Mutating an antibody Fv against an F5/8 type C domain protein

The target was an F5/8 type C domain-containing protein from Sphingobacteriaceae. All structures and binding effects described here came from computation, and none was measured.

Target sequence: MQLSFPSPQQVASYTLTSGGDAPGRDPKDWKFSGSTDGTTWVDLDTRTGETFSGRNLTKTYSFKNKVLYNHYRISISAVGSGSLFQLSEWRLIEVPEEQQ

Starting Fv: VH: QVQLVQSGGGVVQPGRSLKLSCLASGYDAIYYQMNWVKQRPGRGLEWIGRIKPYSGVTHYNQDFKDRFTISRDKSKNTLYLQMNSLRPEDTAVYYCARDGPQDIVDWGQGTLVTVSS VL: DIQMTQSPSTLSASVGDRVTITCKASENINNWPSWYQQKPGKAPKLLIYGANTLHTGVPSRFSGSGSGTDFTLTISSLQPDDFATYYCGQDVKNPYTFGQGTKVEVK

Modelled complex:
């Protein structure tokens, strides 16, 4: 899953919201990455063994990032069970202006 | 490869001004925050301030805010430190430094400024 | 401002010694401080970020630990190349602040 911005953005957190059903489809292992050009990617946050304890549950993941990127990507490598991946929502959270 | 090449230092009299330069290459400056860091002879590191790459918003250590100004020329990939009303305690090596995602990863070679009569 | 207090200010050691340097923050900085090495006449060099992650190319004899306010840099077996001054640093909160430095010198 990828989001792209017309201007560079400093992202240091994101949210994932689990699906309304099928907990085996929840993301478990992933990498969150940034790119300036959409082709070369820098790993910013790596999660393994994550779980969602409910349906439509939002969890926030924070990491340190001082660099601006035009593109951000989450790459799911494992789910709770089976091979199908599902989310209700994911959002990127910009670093607040006063902290920029 | 990332390079930060500094220039503009020298010996100046108290009360004068000096503008330091930091020429960047090997990356696109609109993505990376840049810093200036002071080190007096035989002393520790002191952060002067930073400039956000895209917006150009600057943040300063309060100790320098009144006399020092950080700026850049996007077209030349050059970062500047304008130092005004120089004092003997401003005698130091001054570093420009580039942030990576986690912390400062690239440093210029340093520029010596000597403020003496 | 968040003050970073290093201990000791100067440390005398021999090649092969285990060296431990501490850094204490005046308030919680999570697990995000960095450690820098500086040799005379040279720019600082990033060793460790995120309290315990080695920067690319840093020898494995360097390690970091700690959380919250108390952090430690360890050199497991000091080498001749490791005689230098070490700084911790944080930018969780502006302004960016460094510890005052720890000079590791030949015993």
């Amino acid at each position: 899953m990828q989001l792209s911005f017309p201007s560079p953005q400093q992202v240091a957190s994101y949210t994932l919201t689990s699906g309304g059903d099928a907990p085996g489809r929840d993301p478990k292992d992933w990498k969150f990455s940034g790119s300036t050009d959409g082709t070369t990617w820098v790993d910013l946050d790596t999660r393994t063994g994550e779980t969602f304890s409910g349906r439509n549950l939002t969890k926030t993941y924070s990491f340190k990032n001082k660099v601006l990127y035009n593109h951000y990507r989450i790459s799911i490598s494992a789910v709770g069970s089976g091979s199908l991946f599902q989310l209700s929502e994911w959002r990127l959270i910009e670093v607040p202006e006063e902290q920029q | 490869q990332v390079q930060l090449v500094q220039s503009g230092g020298g010996v100046v009299q108290p009360g004068r001004s000096l503008k330091l330069s930091c020429l960047a290459s090997g990356y696109d400056a609109i993505y990376y925050q840049m810093n200036w860091v002071k080190q007096r002879p035989g002393r520790g590191l002191e952060w002067i301030g930073r400039i956000k790459p895209y917006s150009g918003v600057t943040h300063y250590n309060q100790d320098f805010k009144d006399r020092f100004t950080i700026s850049r020329d996007k077209s030349k990939n050059t970062l500047y430190l304008q130092m005004n009303s120089l004092r003997p305690e401003d005698t130091a090596v001054y570093y420009c430094a580039r942030d990576g995602p986690q912390d400062i990863v690239d440093w210029g070679q340093g520029t010596l400024v000597t403020v003496s009569s | 401002d968040i003050q970073m207090t290093q201990s000791p200010s100067t440390l005398s050691a021999s090649v092969g010694d285990r060296v431990t340097i501490t850094c204490k923050a005046s308030e919680n900085i999570n697990n995000w401080p960095s450690w820098y090495q500086q040799k005379p006449g040279k720019a600082p060099k990033l060793l460790i970020y995120g309290a315990n992650t080695l920067h690319t190319g840093v020898p494995s004899r360097f390690s970091g630990s700690g959380s919250g306010t108390d952090f430690t840099l360890t050199i497991s077996s000091l080498q001749p190349d490791d005689f230098a001054t070490y700084y911790c640093g944080q930018d969780v909160k502006n302004p960016y602040t460094f510890g005052q430095g720890t000079k590791v010198e030949v015993k």

Binder residues carry H: (heavy chain) or L: (light chain), and unprefixed residues belong to the target. Numbering is sequential along each chain.

In the starting design, H:Tyr31 of CDR-H1 lay against Pro8, Thr36, Leu68 and Asn70, while CDR-H2 reached Ser7, Pro8, Leu68 and Gln100. CDR-H3 hydrogen-bonded to the loop carrying Lys64 and Lys66, where H:Asp99, H:Asp103 and L:Asp91 supplied salt bridges.

1. L:D91W replaced an aspartate bridging both lysines, and L:Y96E a tyrosine that grazed Lys66. With both made, the binder was predicted to grip about as tightly as the start, which remained the current lead. L:Trp91 lay against both lysines, and a salt bridge from L:Glu96 to Lys66 may have offset the lost charge.

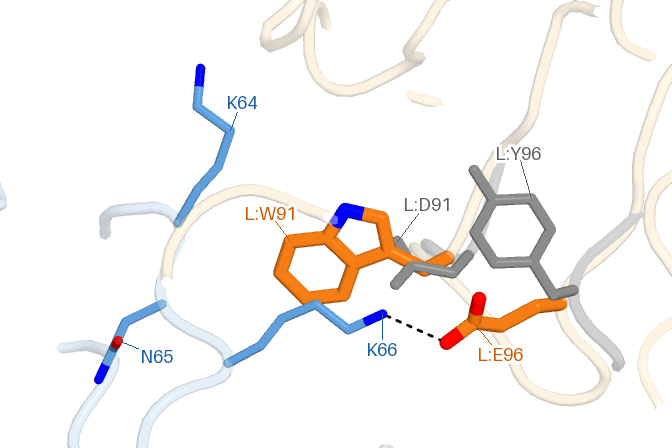
L:D91W and L:Y96E beside Lys64 and Lys66, with old side chains gray, new ones orange and target residues blue. Dashes in these pictures mark polar contacts in a single prediction; the text counts only contacts that most of the models share.

2. H:G100R put arginine in place of a CDR-H3 glycine that only brushed Lys66 and Val67. The modelled interaction kept roughly the strength of the current lead. Arginine found no new contact and was not retained.

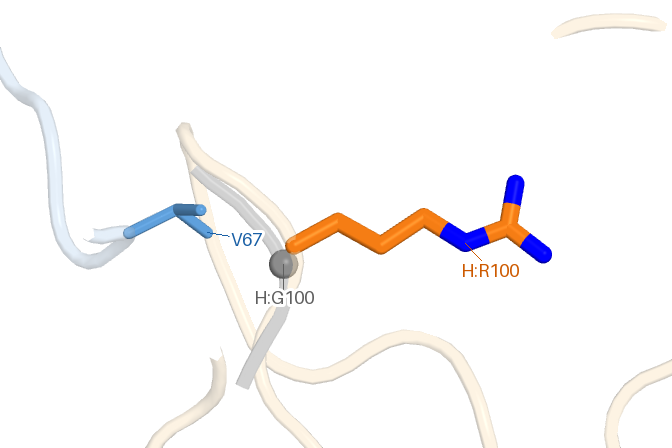
H:G100R near Val67.

3. H:I30F and H:Y54W enlarged two residues resting on Pro8, while H:D103P removed salt bridges to both lysines. Predicted binding was much like that of the current lead, which stayed. Both new rings reached Leu68, perhaps compensating for the missing bridges.

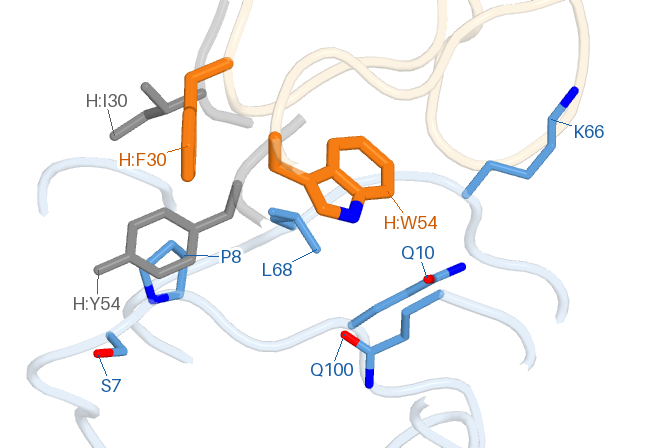
H:Y54W and H:I30F with Pro8, Leu68 and Gln100.

4. H:P53E, H:P101E and H:Q102D placed acids where prolines had touched Leu68, Leu44 and Val67, and where glutamine's backbone had bonded to Lys64. The binder was computed to bind more loosely. Those contacts faded, as did the backbone bond to Lys66, suggesting that carboxylates suited these largely nonpolar surfaces poorly.

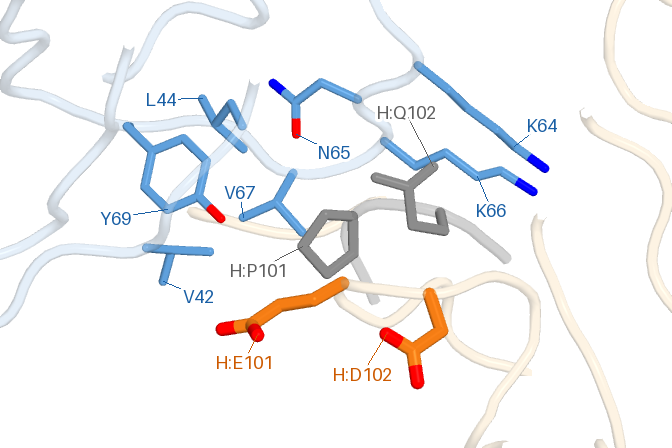
H:P101E and H:Q102D with Val42, Leu44, Lys64, Lys66 and Val67.

5. H:Y31I replaced the tyrosine hydrogen-bonded to Thr36, Leu68 and Asn70, while H:G100D and H:I104Y changed residues with little or no contact. Predicted binding dropped sharply. The variant could not be placed reliably on the target, so blaming the tyrosine's loss is only an inference.

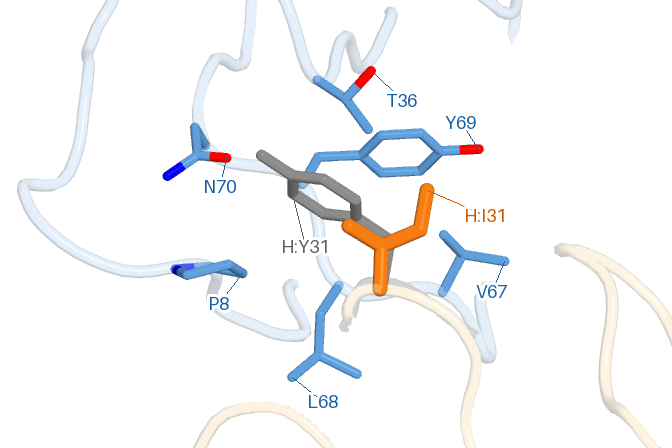
H:Y31I with Pro8, Thr36, Leu68 and Asn70.

6. H:D103E lengthened an acid bridging both lysines, and L:W32D replaced a CDR-L1 tryptophan lying against Phe63 and Lys64. The variant was expected to surpass the current lead, and took its place. H:Glu103 traded its salt bridges for a backbone hydrogen bond to Lys66, while L:Asp32 and H:Gln102 rested against Lys64. Extra negative charge near the lysines may have helped, though neither mutation was tested alone.

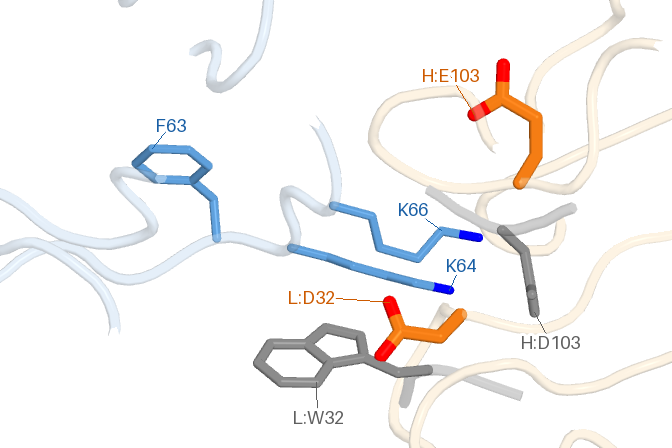
L:W32D and H:D103E with Phe63, Lys64 and Lys66.

7. H:Y54L replaced a ring touching Ser7, Pro8 and Leu68, H:D99E lengthened an acid paired with Lys66, and H:Q102E charged a residue contacting Leu44 and Lys64. The predicted grip was about as tight as before, and the current lead stayed. H:Leu54 met Leu68 and Gln100, and H:Glu99 kept the salt bridge, apparently preserving the chemistry that mattered.

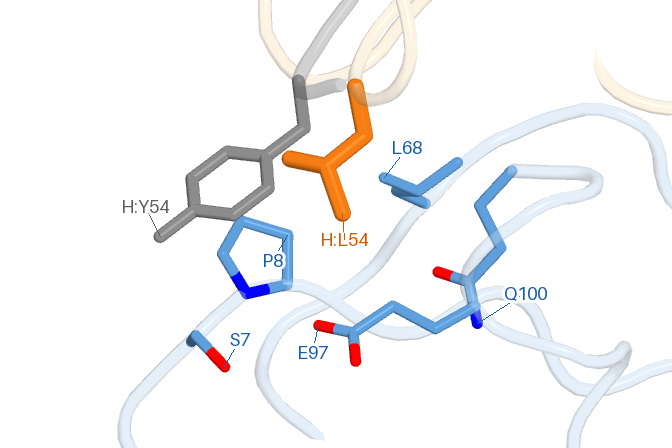
H:Y54L with Ser7, Pro8, Leu68 and Gln100.

8. L:D91Y exchanged the CDR-L3 aspartate bridging both lysines for tyrosine. The modelled interaction lost strength against the current lead. L:Tyr91 made only a backbone hydrogen bond to Lys66, and H:Asp99 lost its salt bridge too. Unlike variant 1, this one supplied no replacement acid, which may explain the difference.

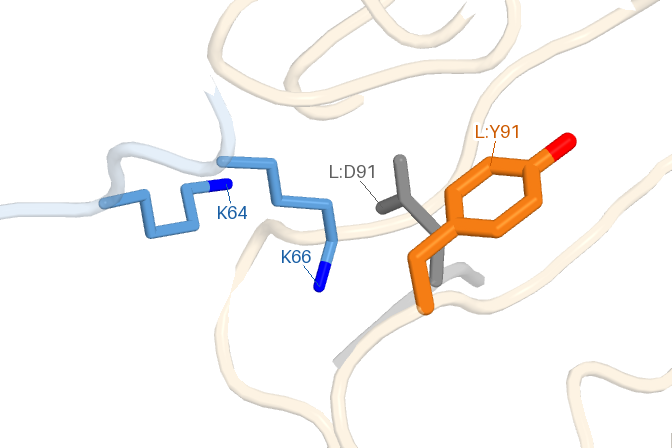
L:D91Y beside Lys64 and Lys66.

9. H:Q33D altered a CDR-H1 glutamine that skimmed Lys66, and H:D99Y removed an acid paired with that lysine. This binder was predicted to bind far more loosely. H:Tyr99 touched Lys66 but could not balance its charge, and H:Asp33 hardly reached it. The acid's exact placement therefore seemed important.

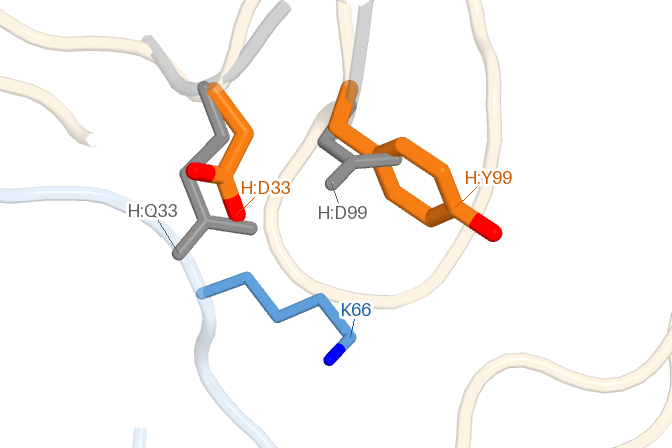
H:D99Y and H:Q33D around Lys66.

10. H:Y31T shortened the tyrosine spanning Pro8, Thr36, Leu68 and Asn70, and L:Y96L replaced a marginal neighbor of Lys66. With this pair, the binder was computed to hold the target much more weakly. Threonine kept the backbone bond to Leu68 but lost the hydrogen bonds to Thr36 and Asn70. Together with variant 5, this suggested that tyrosine's reach mattered.

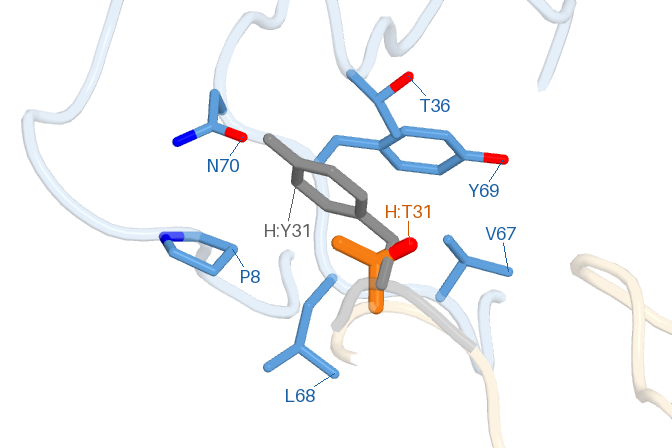
H:Y31T with Pro8, Thr36, Leu68 and Asn70.

11. H:G100W enlarged the glycine skirting Val67, and H:P101D replaced the proline seated on Leu44 and Val67. Predicted binding fell steeply. Tryptophan made only glancing contact, while aspartate kept the backbone bond to Lys66 but lost the packing. As in variant 4, an acid probably fitted this hydrophobic patch badly.

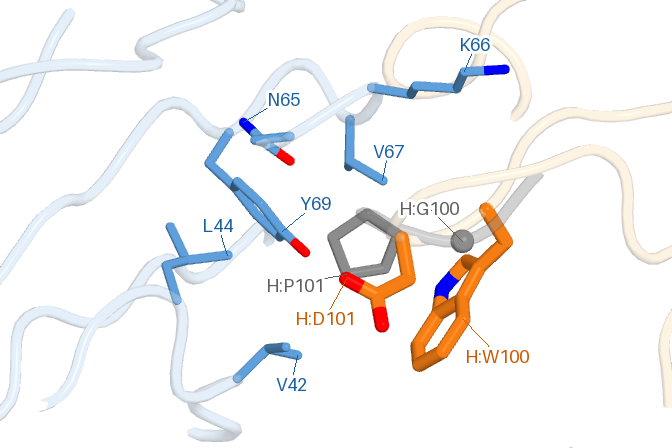
H:P101D and H:G100W with Val42, Leu44, Lys66 and Val67.

12. H:Y32W enlarged a CDR-H1 ring lying on Val67, and H:E103D reverted the glutamate whose backbone bonded to Lys66. The variant was expected to fall short of the current lead. Tryptophan still touched Val67, and salt bridges formed to both lysines, but packing around Lys64 and the H:Tyr31 bond to Asn70 were lost. The added bridges apparently could not repay those losses.

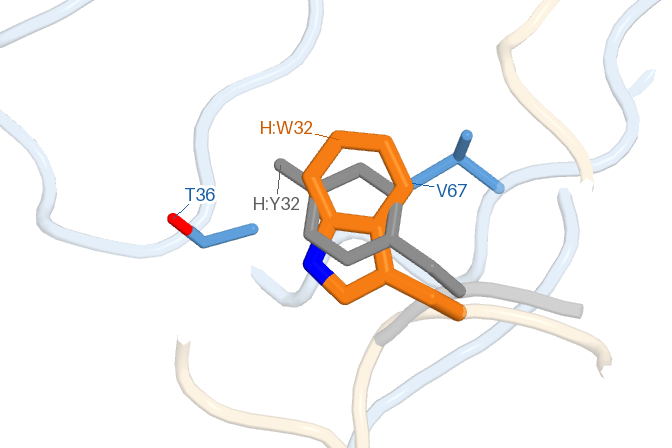
H:Y32W with Thr36 and Val67.

13. H:G100Q added a polar side chain to the glycine bordering Lys66 and Val67. Once it was made, the predicted grip was looser than the current lead's. Glutamine gained no contact, while contacts shifted around Leu68 and H:Glu103 lost its bond to Lys66. Since arginine had been tolerated in the starting design, size alone could not explain this result.

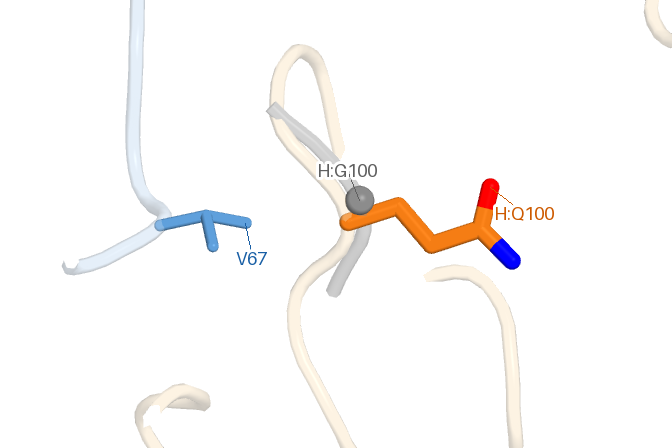
H:G100Q near Val67.

14. H:P101I substituted isoleucine for the proline on Leu44 and Val67. The modelled interaction roughly kept its strength, and the current lead stayed. Isoleucine preserved both contacts and the backbone bond to Lys66, suggesting that nonpolar coverage mattered more than the proline ring.

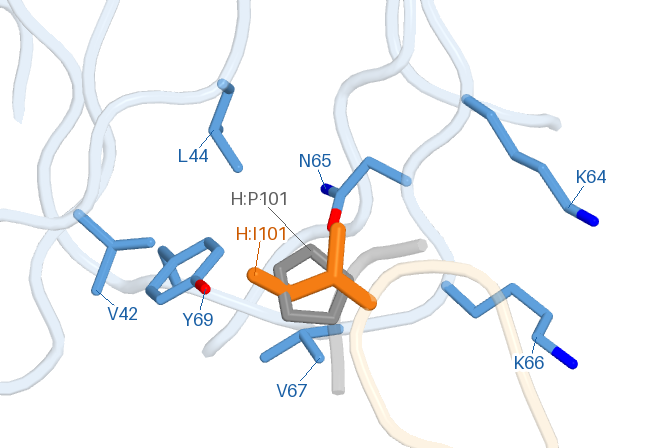
H:P101I with Leu44, Lys66 and Val67.

15. H:Y32V and H:P101V put valine at two positions touching Val67. This binder was predicted to bind more loosely. H:Val32 still reached Val67, but H:Val101 now met Leu44 and Asn65, and H:Tyr31 lost its bond to Thr36. That bond had also vanished in variant 14 at little cost, so thinner coverage of Val67 seemed the likelier cause.

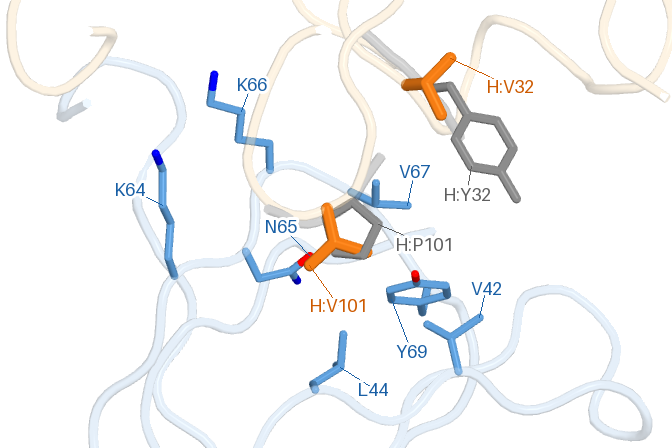
H:P101V and H:Y32V with Leu44, Asn65 and Val67.

16. H:K52R replaced a CDR-H2 lysine resting against Gln100. With arginine, the binder was computed to bind more tightly, and it became the current lead. H:Arg52 hydrogen-bonded to Gln10 and Gln100 and lay against both, as well as Leu68. The charge was unchanged, so the gain probably came from the broad guanidinium group and its additional hydrogen-bond donors.

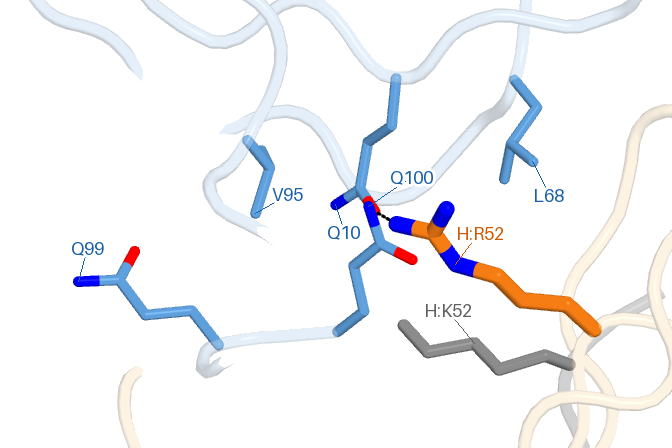
H:K52R with Gln10, Leu68 and Gln100.

17. H:Q33Y replaced a glutamine now contacting Leu68 and the Lys66 backbone, H:P53G a proline no longer in steady contact, and H:Y54L the tyrosine on Ser7 and Pro8. Predicted binding rose, and all three were kept. H:Tyr33 hydrogen-bonded to Gln10 and nestled against it, Lys66 and Gln100, while H:Leu54 covered Pro8 and Leu68. H:Gly53 made no steady contact. The new tyrosine plausibly contributed, but no variant isolated it.

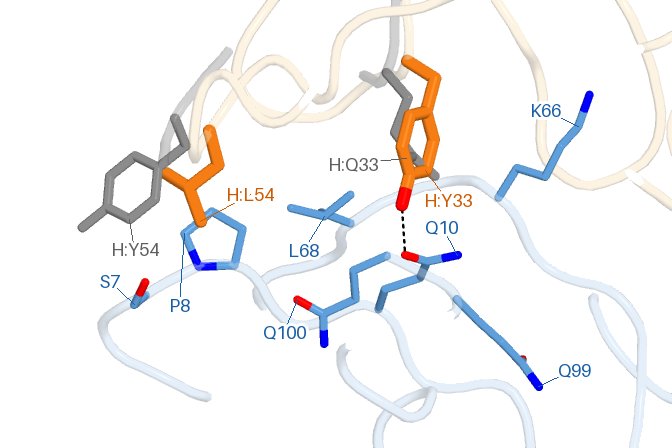
H:Q33Y and H:Y54L with Pro8, Gln10, Lys66, Leu68 and Gln100.

Variant 17 was the best overall, with a confidently modelled interface and predicted binding far stronger than the start's. It carried H:Q33Y, H:K52R, H:P53G, H:Y54L, H:D103E and L:W32D.

Final Fv: VH: QVQLVQSGGGVVQPGRSLKLSCLASGYDAIYYYMNWVKQRPGRGLEWIGRIRGLSGVTHYNQDFKDRFTISRDKSKNTLYLQMNSLRPEDTAVYYCARDGPQEIVDWGQGTLVTVSS VL: DIQMTQSPSTLSASVGDRVTITCKASENINNDPSWYQQKPGKAPKLLIYGANTLHTGVPSRFSGSGSGTDFTLTISSLQPDDFATYYCGQDVKNPYTFGQGTKVEVK

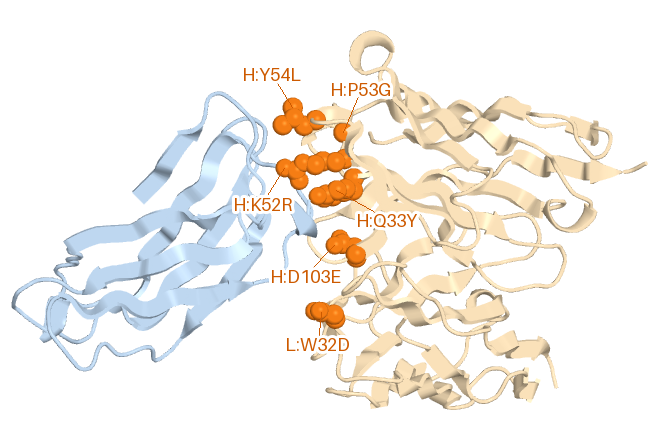
The whole final complex, with the target pale blue, the binder pale orange and side chains that differ from the start as orange spheres.

Against this target, the predictions favored well-placed acids around Lys64 and Lys66. H:Asp99 and L:Asp91 provided the salt bridges, supported by the pair H:Glu103 and L:Asp32. They favored proline or isoleucine at H:101 over Leu44 and Val67, with H:Tyr32 alongside, and the long reach of H:Tyr31 across Pro8, Thr36 and Asn70. Toward Gln10 and Gln100, they preferred large side chains that both pack and hydrogen-bond. The clearest was H:Arg52, which also paired with Glu94 in the final model, while H:Tyr33 was favored together with H:Gly53 and the nonpolar H:Leu54.

The predictions argued against glutamine at H:100 and against removing the acid at L:91 without a well-placed substitute. On the evidence of combined mutations, they also disfavored smaller residues at H:31, replacing H:Tyr32, losing the acid at H:99 and placing an acid at H:101.